The target is a WWE domain-containing protein from Cunninghamellaceae.

Target sequence: MANNAEWVYAMGSSWNRYDSSTIKQIEYLWMRNASGWIKSKSFHSDFIYIDTNDLSMTYGSYTYVIARRCA

Starting nanobody, numbered sequentially: QVQLVETGGGLVQAGGSLRLSCAASGNISGIRVFGWFRQAPGKQRELVAAIFRSGLKKYADSVKGRFTISRDNTKGSVYLQMNSLKPEDTAVYYCAALDRLSLVPGFNYWGRGTQVTVSS

Here is the predicted structure of the unmutated complex.
């Protein structure tokens, strides 16, 4: 696994990067093939639901496609 | 490798409907998300709808309530039912697939696209 992996979420025509702390939390879930709620600075320190099997994030009533990319 | 082939595009009057189909072939076991994108001339390609492996669906705000994405697990086909079409929906529509293991940012596999033209 590359130590420089990042996670992004889709917003219309663009992909937005999460903050480094959130990336580490998502990477931990991904490495374990797991899903769960995490607290994310990128989302006002609110909880987001990350599904690394589905490649989705849910925040409030919104669902986003997420993707892993290696730097 | 995964190949995606779109069909169902065409010319339709405003208010009409079209159904796009995407046939997926090859090793699709790693695909987590299928999506429909569209690109109008001079604009960036945008995600229109996505269907996740779990059956969860996502739509762009501009098409919510008018378009429906679905998947036939028996055939490995993905569909976009487009109702109440507007001239603003005119674009090339692409089927795309996101693999869990990707070396590129974003969706890994792309069809060649199908033209949808909505006349007023």

All structures and binding effects here are computed predictions, not laboratory measurements.

What is R100K/S102Y predicted to do to binding, relative to the incumbent (the best design so far, here the starting nanobody)?

Decline. In CDR3, R100 packs against target W30 and hydrogen-bonds to its backbone and to target N33. Lysine, lacking arginine's broad guanidinium group, only grazes this patch. Binder position 102 skims target R68 as either serine or tyrosine, and binder L98 loses target A67. Either mutation could be responsible.

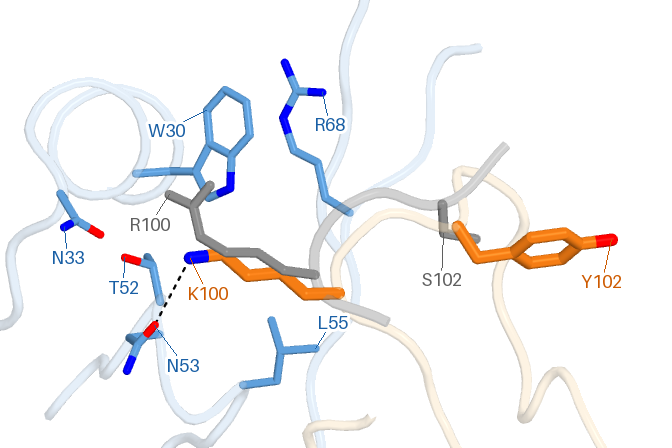
R100K/S102Y near target W30, N33 and R68, with old side chains gray, new ones orange and target residues blue. The close-ups each come from a single predicted structure, whose polar contacts are dashed; the text goes by what most predictions agree on, which may be fewer bonds.

Would R100Y/L101F be expected to bind less well than the incumbent?

Yes, far less well. Both original CDR3 residues lie against target W30. Aromatic rings might seem good partners for tryptophan, but the mutant has no reliable modelled placement. Added bulk or the loss of arginine's hydrogen bonds may be why.

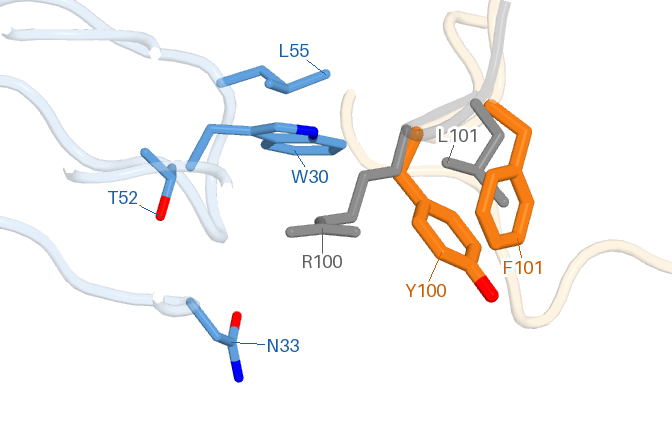
R100Y/L101F beside target W30, N33, T52 and L55.

If F52K/S54N/P105G were built, would it beat the incumbent at binding?

Probably not; it is predicted to fall far short, and cannot be docked with confidence. In CDR2, F52 covers target D54, L55, S56, T63 and V65, while S54 hydrogen-bonds to target D54. P105 in CDR3 rests on target R69. A charged lysine on the ring's partly hydrophobic footprint is a plausible culprit, though not an isolated one.

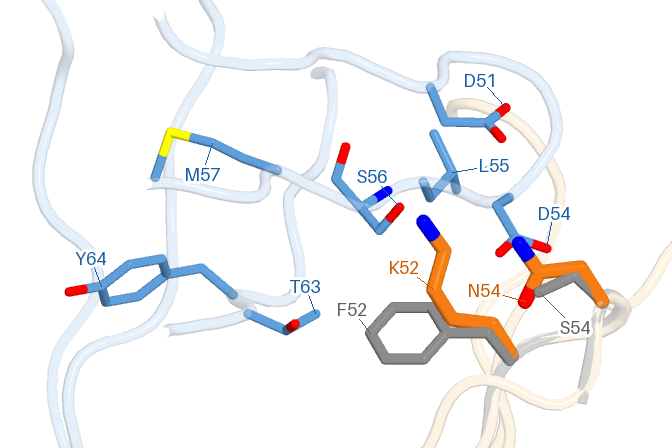
F52K/S54N laid onto the incumbent's pose, near target D54, L55, S56 and T63.

What word sums up the modelled effect of F52L/K58T/R100G on binding?

Collapse. Leucine shrinks the F52 side chain, threonine replaces the CDR2 lysine that hydrogen-bonds to the backbone of target T63, and glycine removes the side chain that reaches target W30 and N33. No dependable complex emerges to apportion blame.

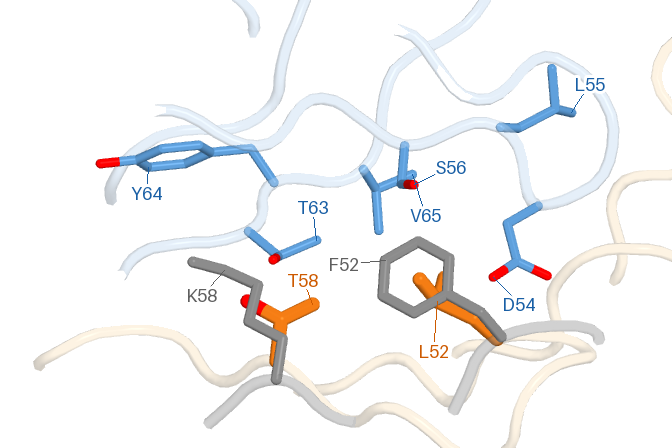
F52L/K58T with target D54, L55, T63 and V65.

Is K58R/F107L predicted to bind more weakly than the incumbent?

Yes, much more weakly, with its position on the target uncertain. Arginine keeps the charge of K58, the partner of target T63. Leucine keeps the hydrophobic character of CDR3's F107, but may not span target W15 and V65 as the ring does.

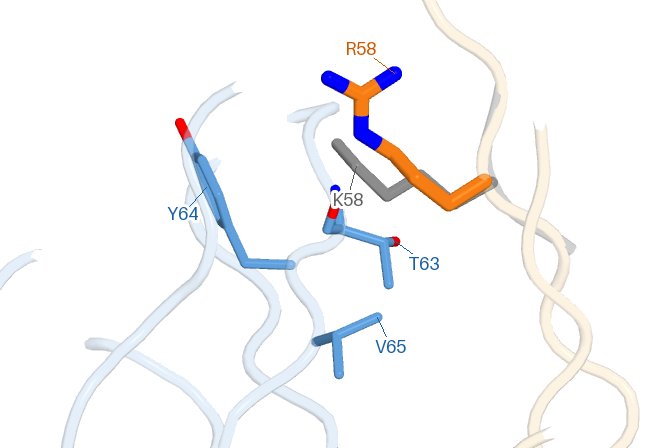
K58R laid onto the incumbent's pose, beside target T63, Y64 and V65.

Assuming R32N/A50K/R100L were made, would it outbind the incumbent?

Probably not; the prediction is far worse and offers no trustworthy arrangement. R32 in CDR1 hydrogen-bonds to the backbone of target N53 and packs on N53 and L55. Lysine at CDR2 position 50 brings length and charge near hydrophobic target V65, and leucine cannot make R100's side-chain hydrogen bonds. Any of these could matter.

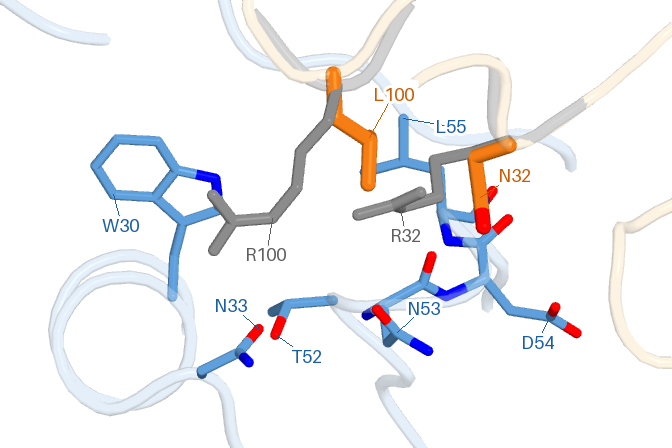
R100L and R32N laid onto the incumbent's pose, near target W30, N33, N53 and L55.

Which word captures the predicted binding change for L98F/R100Y/P105D?

Collapse. These CDR3 mutations enlarge the leucine lying on target L55 and A67, replace the arginine at target W30, and put an acid where proline meets target R69. Aspartate could in principle pair with R69, but the model finds no convincing complex.

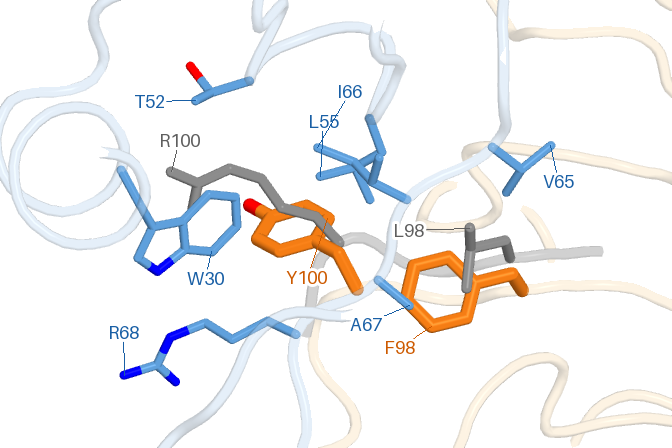
L98F/R100Y with target W30, L55, V65 and A67.

Should V33Y/R100M/F107I bind less well than the incumbent, by the model's account?

Yes, far less well, and its placement is unresolved. Binder V33, in CDR1, and F107 both pack on target V65, so one neighbour grows while the other loses its ring. Methionine also lacks R100's hydrogen-bond donors. The effects cannot be separated.

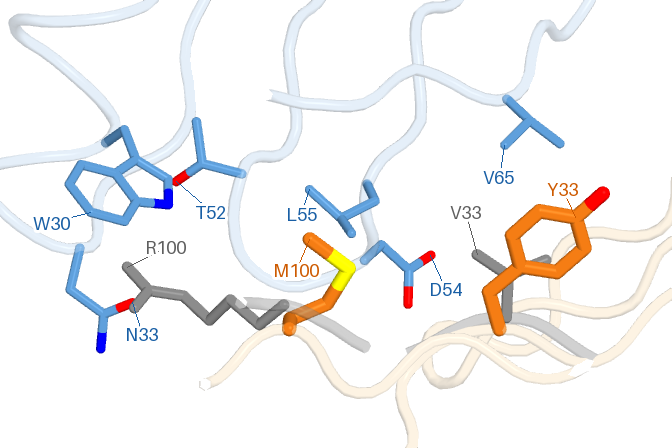
R100M and V33Y laid onto the incumbent's pose, near target W30, N33, L55 and V65.

Would V33I, if built, beat the incumbent at binding?

Probably not; it is predicted to fall far short. One added methylene, where binder V33 meets target V65, leaves the docking unreliable. This suggests a snug site with little spare room, which also fits the result for the tyrosine-containing mutant.

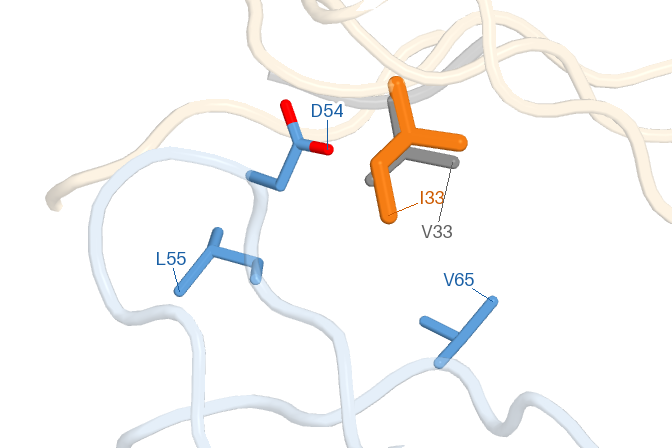
V33I beside target D54, L55 and V65.

How does R32A/K58N/L103M change predicted binding?

Improvement. This mutant becomes the incumbent. In CDR3, L103 has no consistent contact, whereas M103 packs on target C70 and pairs with it backbone to backbone. N58 keeps the hydrogen bond to target T63 and adds packing there. A32 keeps target L55 but releases N53, which binder R53 in CDR2 now hydrogen-bonds. Binder F52 gains target Y64, while binder L98 loses target A67. The credit belongs to the set.

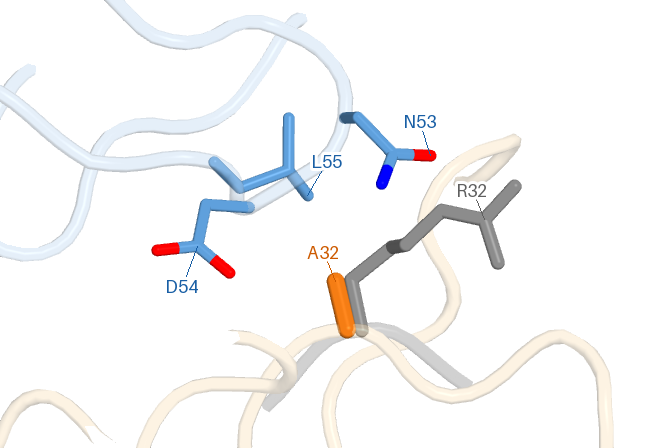
R32A with target N53, D54 and L55.

Would S102Y be expected to bind less well than the new incumbent?

Yes, less well. Tyrosine, like serine, only brushes target R68. Binder L101 gains packing on target W30, but binder M103 loses its backbone bond to target C70, and binder R53 its bond to the backbone of target N53. The ring may shift the loop, and so may have contributed to the R100K/S102Y decline too.

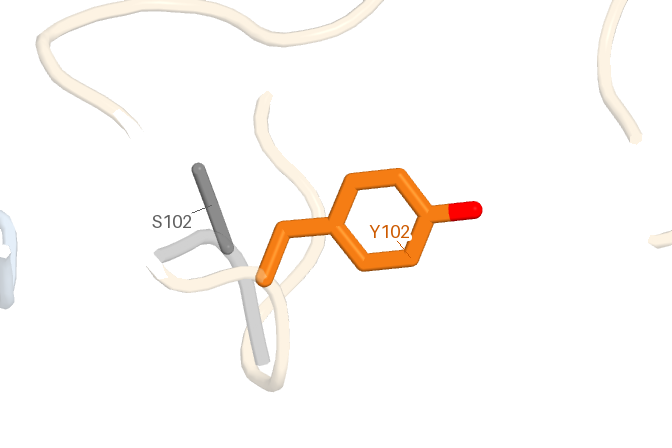
S102Y, with no target residue close enough to be drawn.

Supposing R53T/R100K/G106N were built, would it bind better than the incumbent?

Probably not; it is computed to be far worse. T53 keeps a backbone bond to target D54 but loses arginine's hold on target N53. K100 bonds to N53, yet gives up target N33, T52 and L55. CDR3 position 106 still just grazes target W15, and binder M103 loses its bond to target C70. Losing the arginines' reach probably matters.

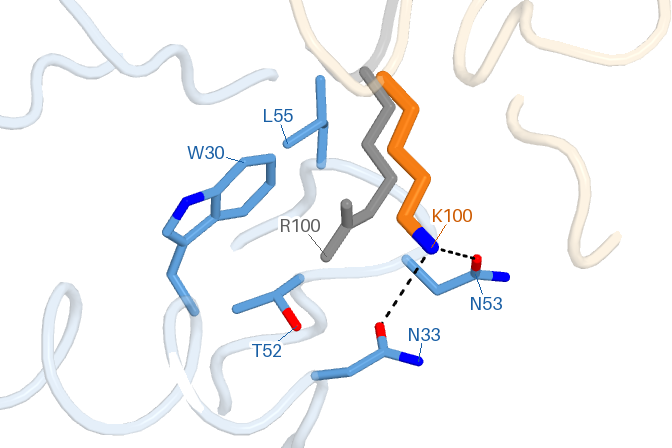
R100K near target W30, N33, T52, N53 and L55.

What verdict describes the predicted binding consequence of F52W?

Collapse. Tryptophan retains most of phenylalanine's packing and hydrogen-bonds to the backbone of target D54 and L55, while binder R100 and L101 gain contacts. However, packing on L55 disappears, and binder R53 loses bonds to target N53 and D54. The larger ring seems to unsettle CDR2, at a cost the new bonds do not repay.

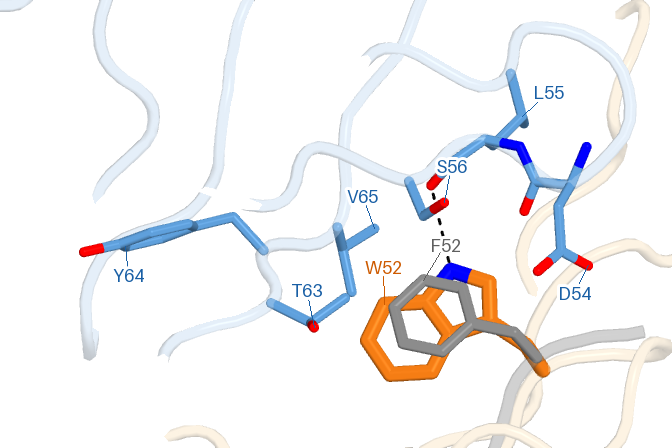
F52W against target D54, L55, S56, T63, Y64 and V65.

Is N58T/V104S predicted to bind less well than the incumbent?

No, it should bind better, and both mutations carry forward. T58 preserves the hydrogen bond and packing at target T63, and CDR3 position 104 still only skims target R68 and R69. Binder L101 gains packing on target W30, but the contacts do not clearly explain the improvement. Threonine now looks an unlikely culprit in F52L/K58T/R100G.

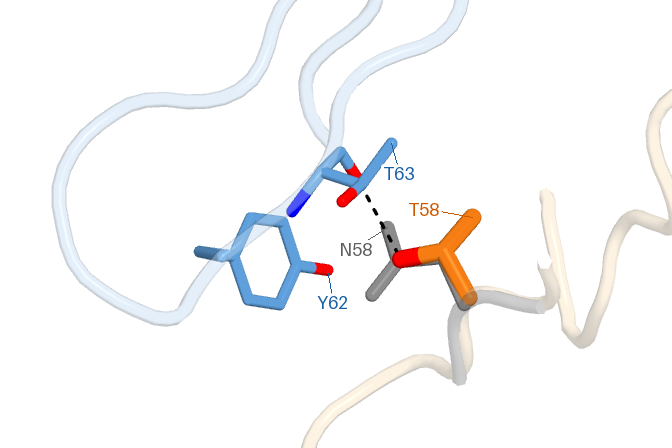
N58T beside target Y62 and T63.

If T58S/R100P/F107N were made, would it outdo the incumbent at binding?

Probably not; it is predicted to fall far short, with no credible docking. Serine trims a methyl group beside target T63. Proline constrains CDR3 and removes the arginine linking target W30, N33, T52, N53 and L55. Asparagine puts a polar group against hydrophobic target W15 and V65. The latter two look costliest.

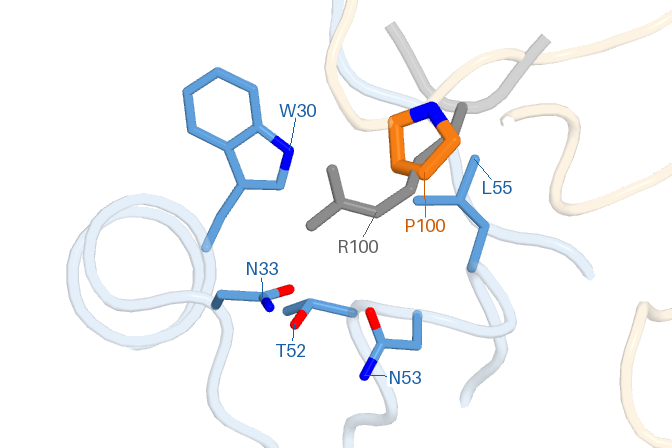
R100P with target W30, N33, T52, N53 and L55.

What change in binding is predicted for L98I/L101Y/G106D?

None. The result is about even, so the incumbent stays. Unlike glycine, D106 packs on target A67 and R69 and forms a salt bridge with R69. But I98 keeps only target L55, Y101 leaves target W30, and binder T58 and R100 lose some packing. With new contacts from binder L47, M103 and P105, gains and losses appear to cancel.

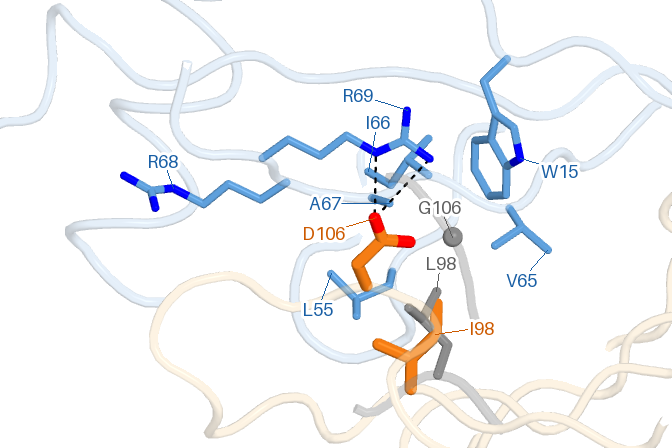
L98I and G106D near target W15, L55, A67 and R69.

Would A50M/S102Q/F107L be modelled as a weaker binder than the incumbent?

Yes, far weaker, and no placement is dependable. Binder A50 and S102, which hardly reach target V65 and R68, both grow, and F107 again loses its ring at target W15 and V65. Every mutant replacing F107 fares very poorly, though each carries other mutations.

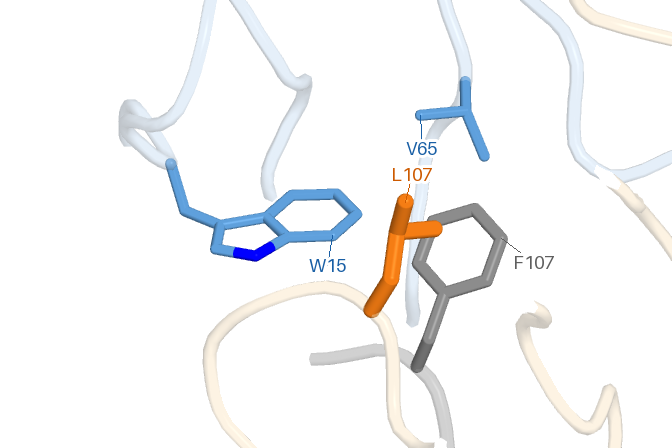
F107L beside target W15 and V65.

Assuming P105G were built, would it beat the incumbent at binding?

Most likely, yes; it is predicted to bind better and becomes the incumbent. Proline only grazes target R69, whereas G105 forms a backbone-to-backbone hydrogen bond with target R68. Glycine supplies flexibility and the backbone NH that proline lacks, either of which could permit this pairing. The F52K/S54N/P105G result therefore probably stems from its CDR2 mutations.

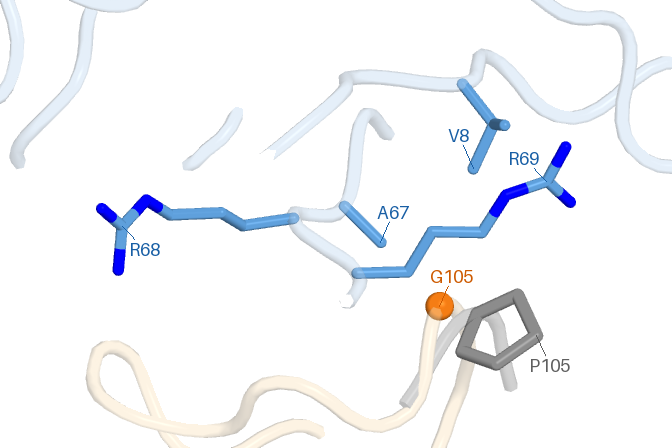
P105G with target V8, A67, R68 and R69.

The best design overall carries R32A/K58T/L103M/V104S/P105G. It is predicted to bind far better than the start, with a confidently modelled interface.

Final sequence: QVQLVETGGGLVQAGGSLRLSCAASGNISGIAVFGWFRQAPGKQRELVAAIFRSGLKTYADSVKGRFTISRDNTKGSVYLQMNSLKPEDTAVYYCAALDRLSMSGGFNYWGRGTQVTVSS

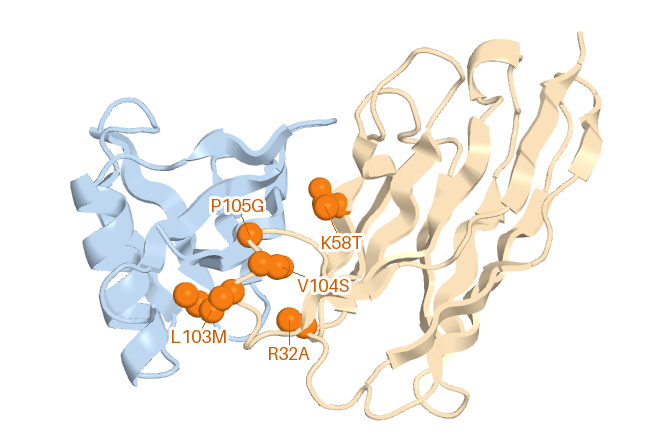
The whole final complex, target pale blue and binder pale orange, with side chains that differ from the start as orange spheres.

For this target, the predictions favor closely fitted hydrophobic residues around target V65: valine at binder position 33 and phenylalanine at 52 and 107. They favor arginine at 53 for target N53, serine at 54 for target D54, a compact polar residue such as threonine at 58 for target T63, and arginine at 100 for target W30, N33 and T52. In CDR3, methionine at 103 and glycine at 105 accompany backbone pairing with target C70 and R68.

The clearest things to avoid, each tried alone, are extra bulk as in V33I, F52W and S102Y. Replacing R100 or F107 also looks risky, although that evidence comes entirely from combined mutations.